Design review of a minibinder against a Prolixibacter lipocalin-like protein

The site on this lipocalin-like protein from Prolixibacter is made largely of loops, where aromatic and aliphatic side chains lie among polar and charged ones. A binder has to cover the oily groups while leaving the polar ones either a hydrogen-bond partner or access to water.

Target sequence: MTGRTILLGLLLFIAAQPGCKKNDDLPPEKQILGVWVSTSTEDILDFTDEDTFYKSNKNIHEPYRYQLEKDSIEIQYVGESFIAVPPTKHKYTISGSRLTIDFASKHCFGFPTELLTFVKR

Starting binder, 94 residues: SLFEALKKLLKKKKPTADELDIIVDLFIDLIKSNPKIQAYINDDDANKYVKKLEKFAKKLEDGEESDDEEDEDLEKLQQQMMNDMDYLEHIENQ

Here is the predicted structure of the unmutated complex.
């Protein structure tokens, strides 16, 4: 047996693995990036980088800071307001093209007090 | 309630000068009558919102025709104030 035969067998084994058709194997920090459309409101969330997303609704485009933790997302409105808005933490799930954030348990500035579901654009 | 009355006016498209003046009055009354929310308010920033509303109201009183950019600016201000009112109402109800 030659080393070339073993290498060819290894390459064929690697090439025979099923391709990943979904992004659910990525860490949440990578999965969340991009544009998400609410299933129940007119909100569109654009997670542009690791600490910032923008909420759009018709004429409104508002910046938020966020930080992912294991089971929660910390969110803070950082746009214009006469209110000093503190950060809040919310349970979230992310799987494939669905993002769910629990705004019902704690109010987040600019969001309704509901469990919101978003679908990846 | 003052929150309900104010939010109803903020939802109106193309409010009149009188309606904008009422919005300003209700906004000031809400802040003055509610010490619980006052701790969350930056007075200088609140005054900026009042001045913007008064500028739009004066333009309408003077009969000046607004363009599309000015209409969008007012709608943006109304929605920003709606978000603020929803948050403050939540704080009051805690």
């Amino acid at each position: 047996m030659t080393g070339r035969t073993i290498l060819l067998g290894l390459l064929l084994f690697i090439a025979a693995q099923p391709g990943c058709k979904k992004n659910d194997d990525l860490p949440p920090e990578k999965q969340i990036l991009g544009v998400w459309v609410s299933t129940s409101t007119e909100d569109i969330l654009d997670f542009t980088d690791e600490d910032t997303f923008y909420k759009s609704n018709k004429n409104i485009h508002e910046p938020y800071r966020y930080q992912l933790e294991k089971d929660s997302i910390e969110i803070q409105y950082v746009g214009e307001s006469f209110i000093a808005v503190p950060p809040t933490k919310h349970k979230y799930t992310i799987s494939g093209s669905r993002l769910t954030i629990d705004f019902a348990s704690k109010h987040c500035f600019g969001f309704p007090t509901e469990l919101l579901t978003f679908v990846k654009r | 309630s003052l929150f309900e009355a104010l939010k109803k006016l903020l939802k109106k498209k193309k409010p009149t000068a009188d309606e904008l003046d009422i919005i300003v009055d209700l906004f000031i009354d809400l802040i003055k009558s509610n010490p619980k929310i006052q701790a969350y308010i930056n007075d200088d920033d609140a005054n900026k919102y009042v001045k913007k509303l008064e500028k739009f109201a004066k333009k309408l009183e003077d009969g000046e025709e607004s363009d599309d950019e000015e209409d969008e600016d007012l709608e943006k201000l109304q929605q920003q104030m709606m978000n603020d009112m929803d948050y403050l109402e939540h704080i009051e109800n805690q």

None of these binders has been made or assayed, so all structures and outcomes are computed predictions.

In the starting model, binder residues F27, I41, D45, A46, Y49, D84, M85 and L88 surround target F82. The backbones of binder Y40 and N42 hydrogen-bond to the same target loop, and helix 5 runs from target N59 and I60 to target H107 and F109. Each variant is compared with the parent, the best design so far. Residues belong to the binder unless marked as the target's.

1. With Y87→Q in place, predicted binding is weaker than the parent's. Y87, on helix 5, lies against target I83, H107 and F109, whereas the variant cannot be placed reliably on the target. Glutamine probably lacks the broad nonpolar face that this patch needs, and tyrosine stays.

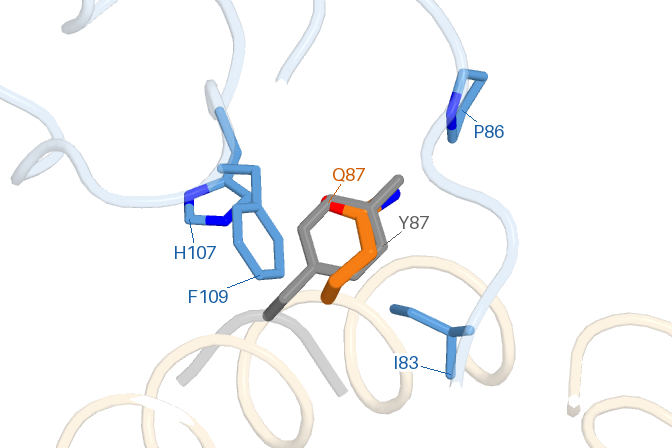
Y87→Q beside target I83, P86, H107 and F109, with the old side chain gray, the new one orange and target residues blue. Each close-up shows one of several predicted models, with close polar atoms joined by dashes; the text goes by what most predictions agree on, which may be fewer bonds.

2. The expectation is that E75→N/K76→S weakens binding. On the parent's helix 5, E75 hydrogen-bonds to target N59 and K76 rests on target I60. The shorter replacements may not reach, but the variant's pose is too uncertain to confirm this. Neither is kept.

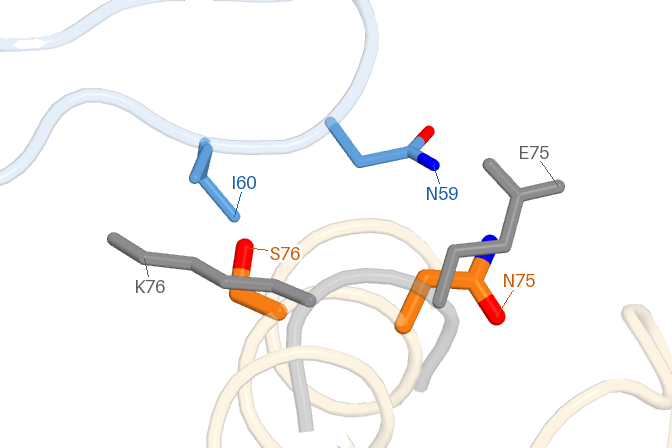
E75→N/K76→S near target N59 and I60.

3. The predicted effect of F27→W/K52→N on binding is unfavorable. F27 on helix 2 meets target F82, while K52 on helix 4 only grazes target E80. No dependable pose emerges for the variant, which is dropped. The larger indole could crowd target F82, though its effect cannot be separated from that of losing the lysine.

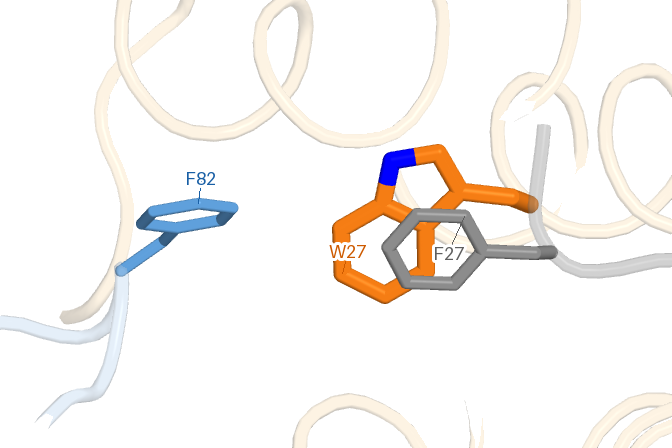
F27→W next to target F82.

4. With I41→L/A46→I, modelled binding is weaker than the parent's. Loop residue I41 and helix 4 residue A46 both touch target F82, and where their replacements would sit is unresolved. Altered branching and extra bulk may distort the space around that ring despite being hydrophobic. The parent stands.

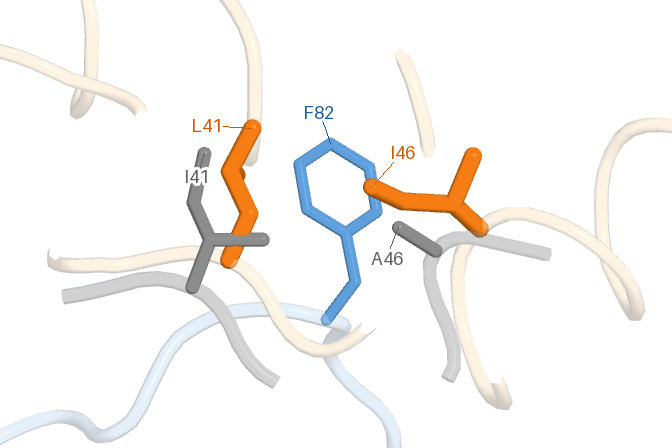
I41→L/A46→I around target F82.

5. N42→L is expected to strengthen binding. This loop position keeps its backbone hydrogen bond to target F82, and leucine adds packing against target F82, I83 and A84. The gain plausibly comes from burying nonpolar surface beside an existing hydrogen bond. This variant becomes the parent.

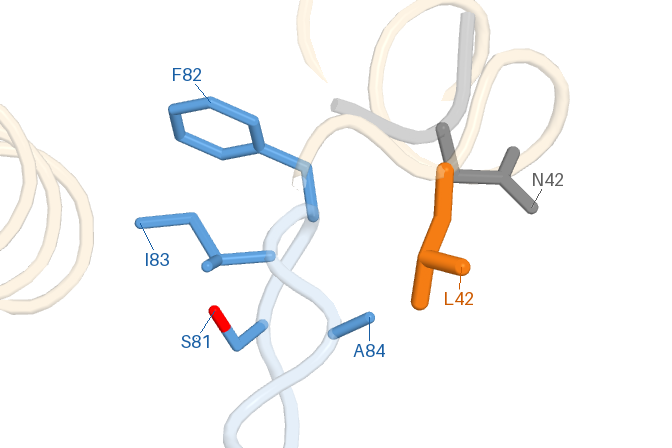
N42→L along target S81, F82, I83 and A84.

6. For A46→R, the computed effect on binding is strongly unfavorable. The alanine on helix 4 sits against target F82, and with arginine the model finds no trustworthy arrangement of the complex. A long, charged side chain probably cannot fit so near the enclosed ring. A46 is retained.

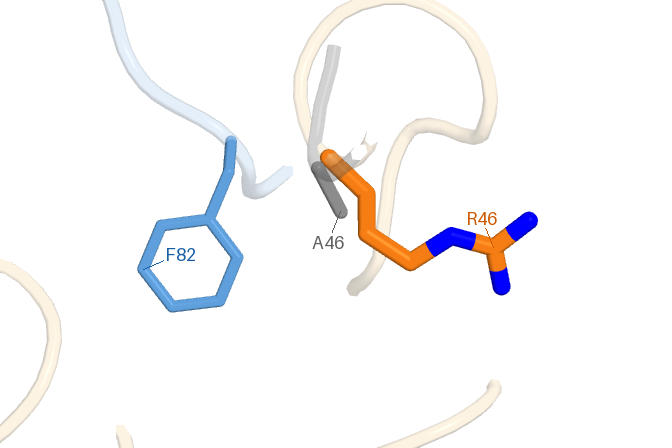
A46→R beside target F82.

7. With A46→P/Y49→F in place, predicted binding falls below the parent's. On helix 4, F49 touches target F82 as tyrosine does, but P46 loses alanine's contact with it. D84 gains a hydrogen bond to the backbone of target F82 and a contact with target F109. Proline may disturb the helix enough to outweigh these, though it is not tested alone. Both substitutions are discarded.

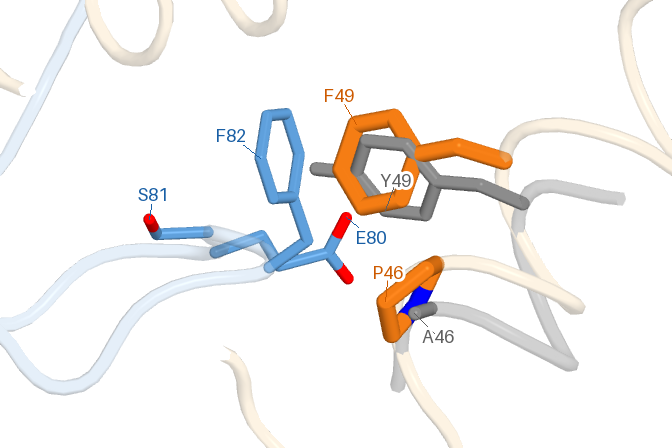
A46→P/Y49→F with target E80, S81 and F82.

8. The expectation is that Q80→S/L88→Y greatly weakens binding. On helix 5, Q80 only brushes target E80, whereas L88 presses on target F82 and I83. A bulky, polar-tipped tyrosine in that hydrophobic spot is one likely cause, but the variant has no reliable pose to show it. The parent is unchanged.

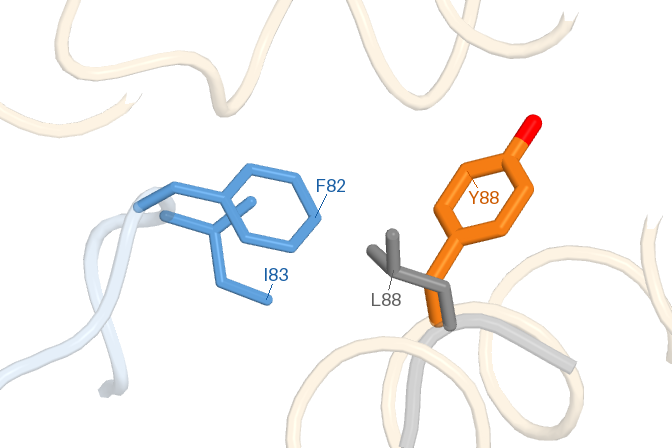
L88→Y near target F82 and I83.

9. The predicted effect of D84→G on binding is strongly favorable. D84, on helix 5, hydrogen-bonds to target S81 and lies against target F82 and I83; glycine only skims target F82, I83 and F109. N83 gains contact with target G110, while A46 loses target F82. Removing the side chain may spare the cost of burying a charge and let the helix settle closer. G84 is carried forward.

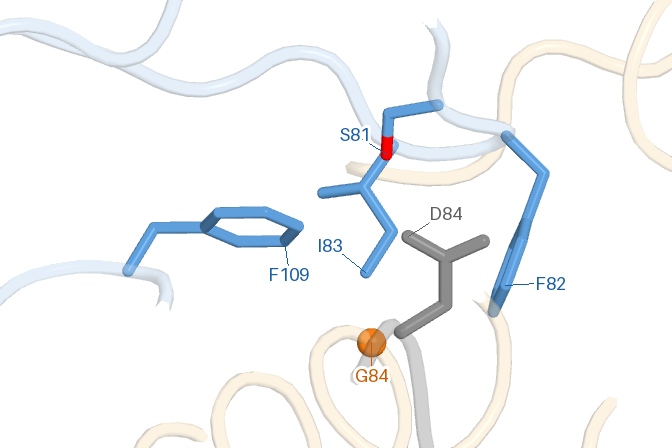
D84→G among target S81, F82, I83 and F109.

10. With L42→W/L88→M, computed binding is far weaker than the parent's. W42 keeps the loop's backbone hydrogen bond and its contacts with target F82 and A84, but loses target I83. M88 touches target F82 and I83 as leucine does. Leucine's shape may fit better at either position, although one lost contact hardly explains so large a drop. Both leucines stay.

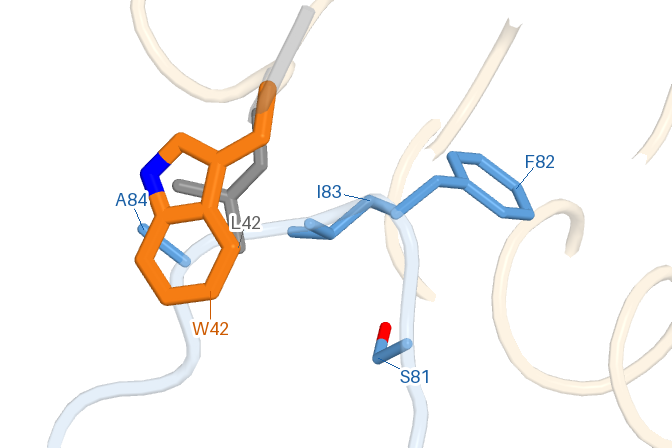
L42→W along target S81, F82, I83 and A84.

11. D45→E is expected to leave binding about the same. Either residue at this helix 4 position rests against target F82. With the charge and the contact preserved, the extra methylene appears to add nothing, and the parent keeps D45.

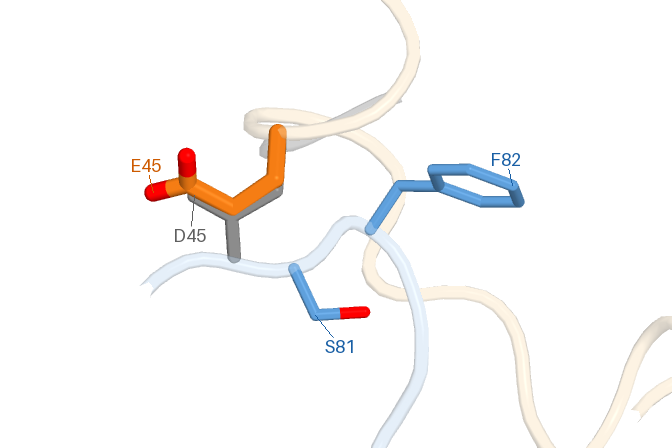
D45→E beside target S81 and F82.

12. For Y40→L/L42→Y, the modelled effect on binding is unfavorable. Position 40, on helix 3, keeps its backbone hydrogen bond to target A84. Y42 keeps leucine's backbone bond and its packing on target F82, I83 and A84. The contacts therefore do not explain the loss. The pair is dropped, as was the other one with an aromatic residue at 42.

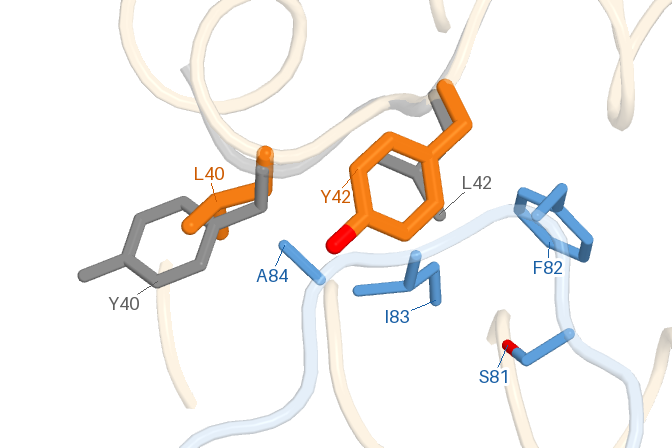
Y40→L/L42→Y with target S81, F82, I83 and A84.

13. With G84→Q in place, predicted binding is weaker than the parent's. Unlike glycine, glutamine packs against target S81, F82, I83 and F109 and hydrogen-bonds to the backbone of target F82. K52 also gains a salt bridge with target E80, but N83 loses target F109 and G110. The side chain may prop helix 5 away from the surface, so G84 stays.

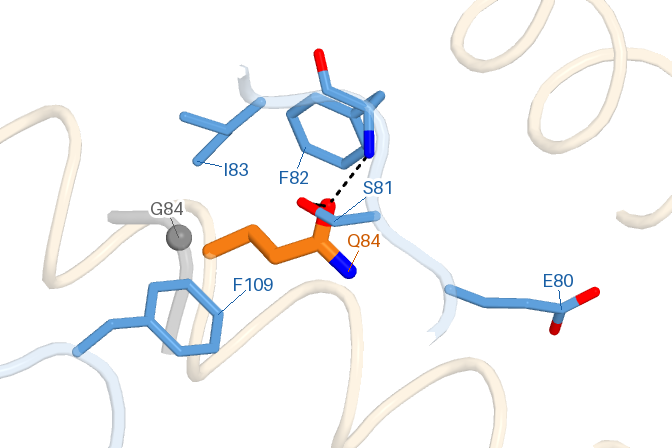
G84→Q among target E80, S81, F82, I83 and F109.

14. The expectation is that Q79→E/H90→Y strengthens binding. On helix 5, E79 retains glutamine's contact with target I60, adds packing on target N59 and hydrogen-bonds to target N57 and N59. Y90 takes over histidine's contact with target H107, and Q80 gains a hydrogen bond to target E62. A carboxylate suits the amide donors of asparagine, but either substitution could account for the gain. Both enter the parent.

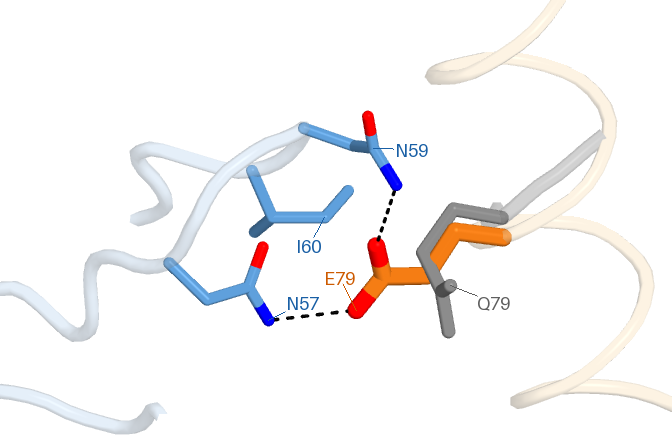
Q79→E facing target N57, N59 and I60.

15. On this new parent, the computed effect of G84→Q on binding is strongly unfavorable. Glutamine again replaces glycine's light touch with packing on target S81, F82, I83 and F109 and a hydrogen bond to the target backbone. M81 gains target F82, while N83 loses target G110. The added contacts seem not to repay a poorer seating of the helix, and glycine remains.

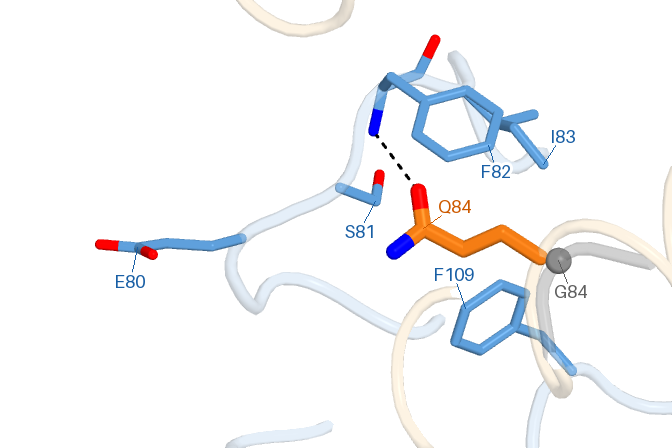
G84→Q with target E80, S81, F82, I83 and F109.

16. With Y90→F, modelled binding is weaker than the parent's. Both rings lie against target H107 from helix 5, but Y87 loses its contact with target P86. Since only the hydroxyl is removed, it may help indirectly, through solvation or the positioning of this end of the helix. Y90 is kept.

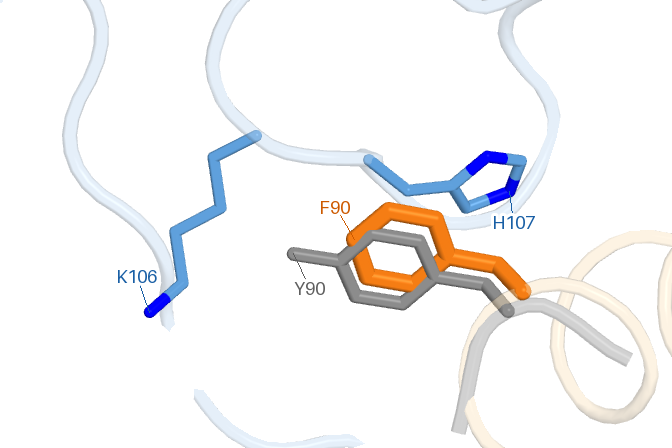
Y90→F beside target K106 and H107.

17. E75→G/Y87→F is expected to strengthen binding. In the parent, E75 only grazes target K58 and N59, so glycine, which still brushes target N59, gives up little. F87 keeps tyrosine's contacts with target I83, P86, H107 and F109, and Y40 gains target P86. A ring without a hydroxyl may better suit this mostly nonpolar patch, although neither helix 5 substitution is isolated. Both are carried forward.

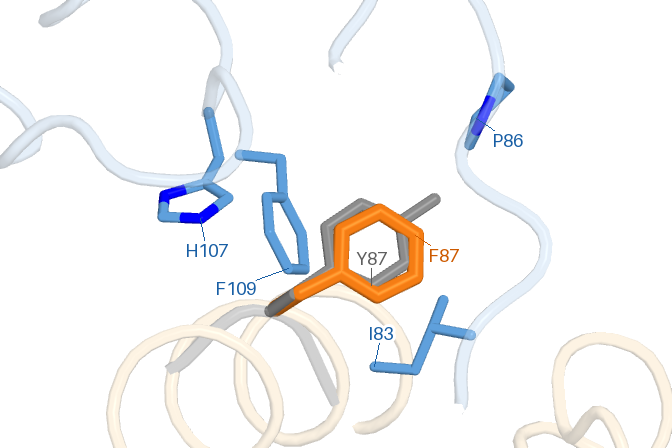
Y87→F against target I83, P86, H107 and F109.

18. The predicted effect of L60→K/G84→Q on binding is strongly unfavorable. Position 60, on helix 4, makes no lasting target contact with either residue. Q84 fills the space glycine leaves, with the same contacts as before; A46 and L88 gain target F82, and Y40 loses target P86. Glutamine's earlier results make it the likely cause, though lysine could also unsettle the binder's fold. Neither is adopted.

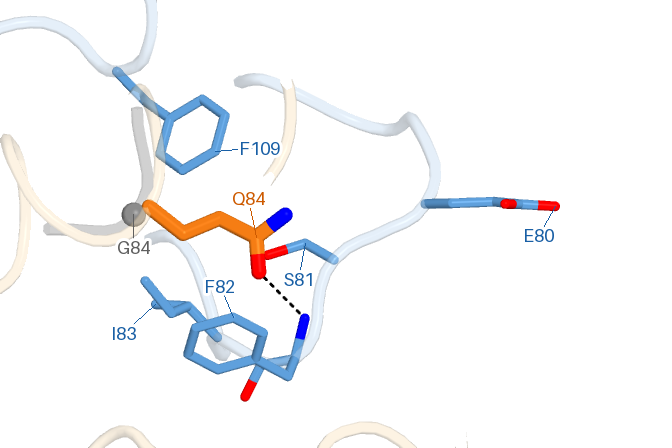
G84→Q near target E80, S81, F82, I83 and F109.

19. With Y49→F/G84→Q in place, computed binding is weaker than the parent's. F49, on helix 4, adds target E80 to tyrosine's contacts with target S81 and F82, and Q84 repeats its packing and hydrogen bond. A46 gains target F82 and K52 forms a salt bridge with target E80, while Y40 loses target P86. Crowding at position 84 is again a reasonable inference, and the parent stands.

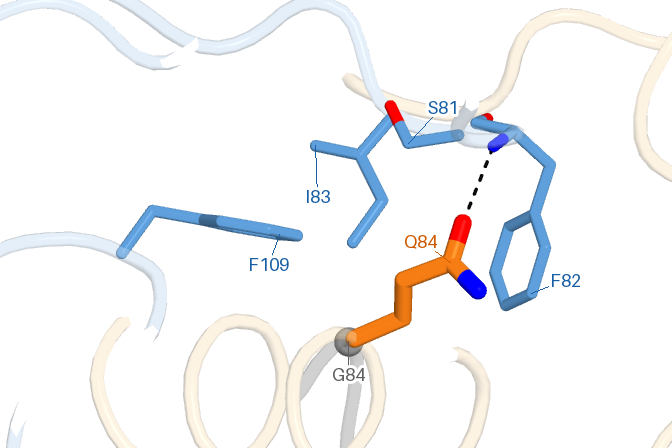
G84→Q beside target S81, F82, I83 and F109.

The best design overall is variant 17, which carries N42→L/E75→G/Q79→E/D84→G/Y87→F/H90→Y. Its predicted binding is far better than that of the starting design, and its interface is modelled with confidence.

Final sequence: SLFEALKKLLKKKKPTADELDIIVDLFIDLIKSNPKIQAYILDDDANKYVKKLEKFAKKLEDGEESDDEEDEDLGKLQEQMMNGMDFLEYIENQ

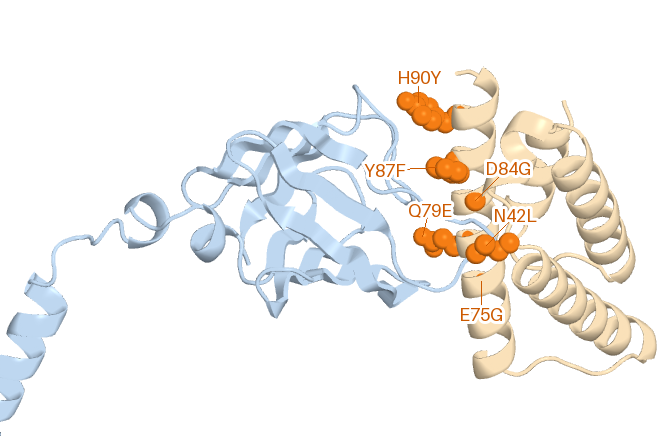
The whole final complex, with the target pale blue, the binder pale orange and side chains that differ from the start as orange spheres.

The predictions favor a binder that encloses target F82, here with F27, I41, L42, D45, Y49 and M85, and pairs with the backbone of that target loop through positions 40 and 42. Leucine is preferred at 42, where it also covers target I83 and A84, and position 45 accepts either acidic residue. The largest predicted gain comes from glycine at 84, which outperforms aspartate and glutamine even though both make more contact with the target.

Along helix 5, the favored chemistry follows the surface beneath it. E79 and Q80 supply hydrogen bonds to the polar patch of target N57, N59 and E62, and N83 lies on target F109 and G110. An aromatic ring at 87 spans target I83, P86, H107 and F109, L88 covers target I83, and tyrosine is preferred to phenylalanine at 90, against target H107. The support for E79, G75 and F87 comes only from paired substitutions.

The predictions argue most directly against aspartate or glutamine at 84, glutamine at 87 and arginine at 46. Paired variants also suggest avoiding isoleucine or proline at 46, tryptophan at 27, and aromatic residues at 42 or 88. Around target F82 they favor close nonpolar packing that leaves room for the loop, and an added contact or hydrogen bond there does not by itself improve predicted binding.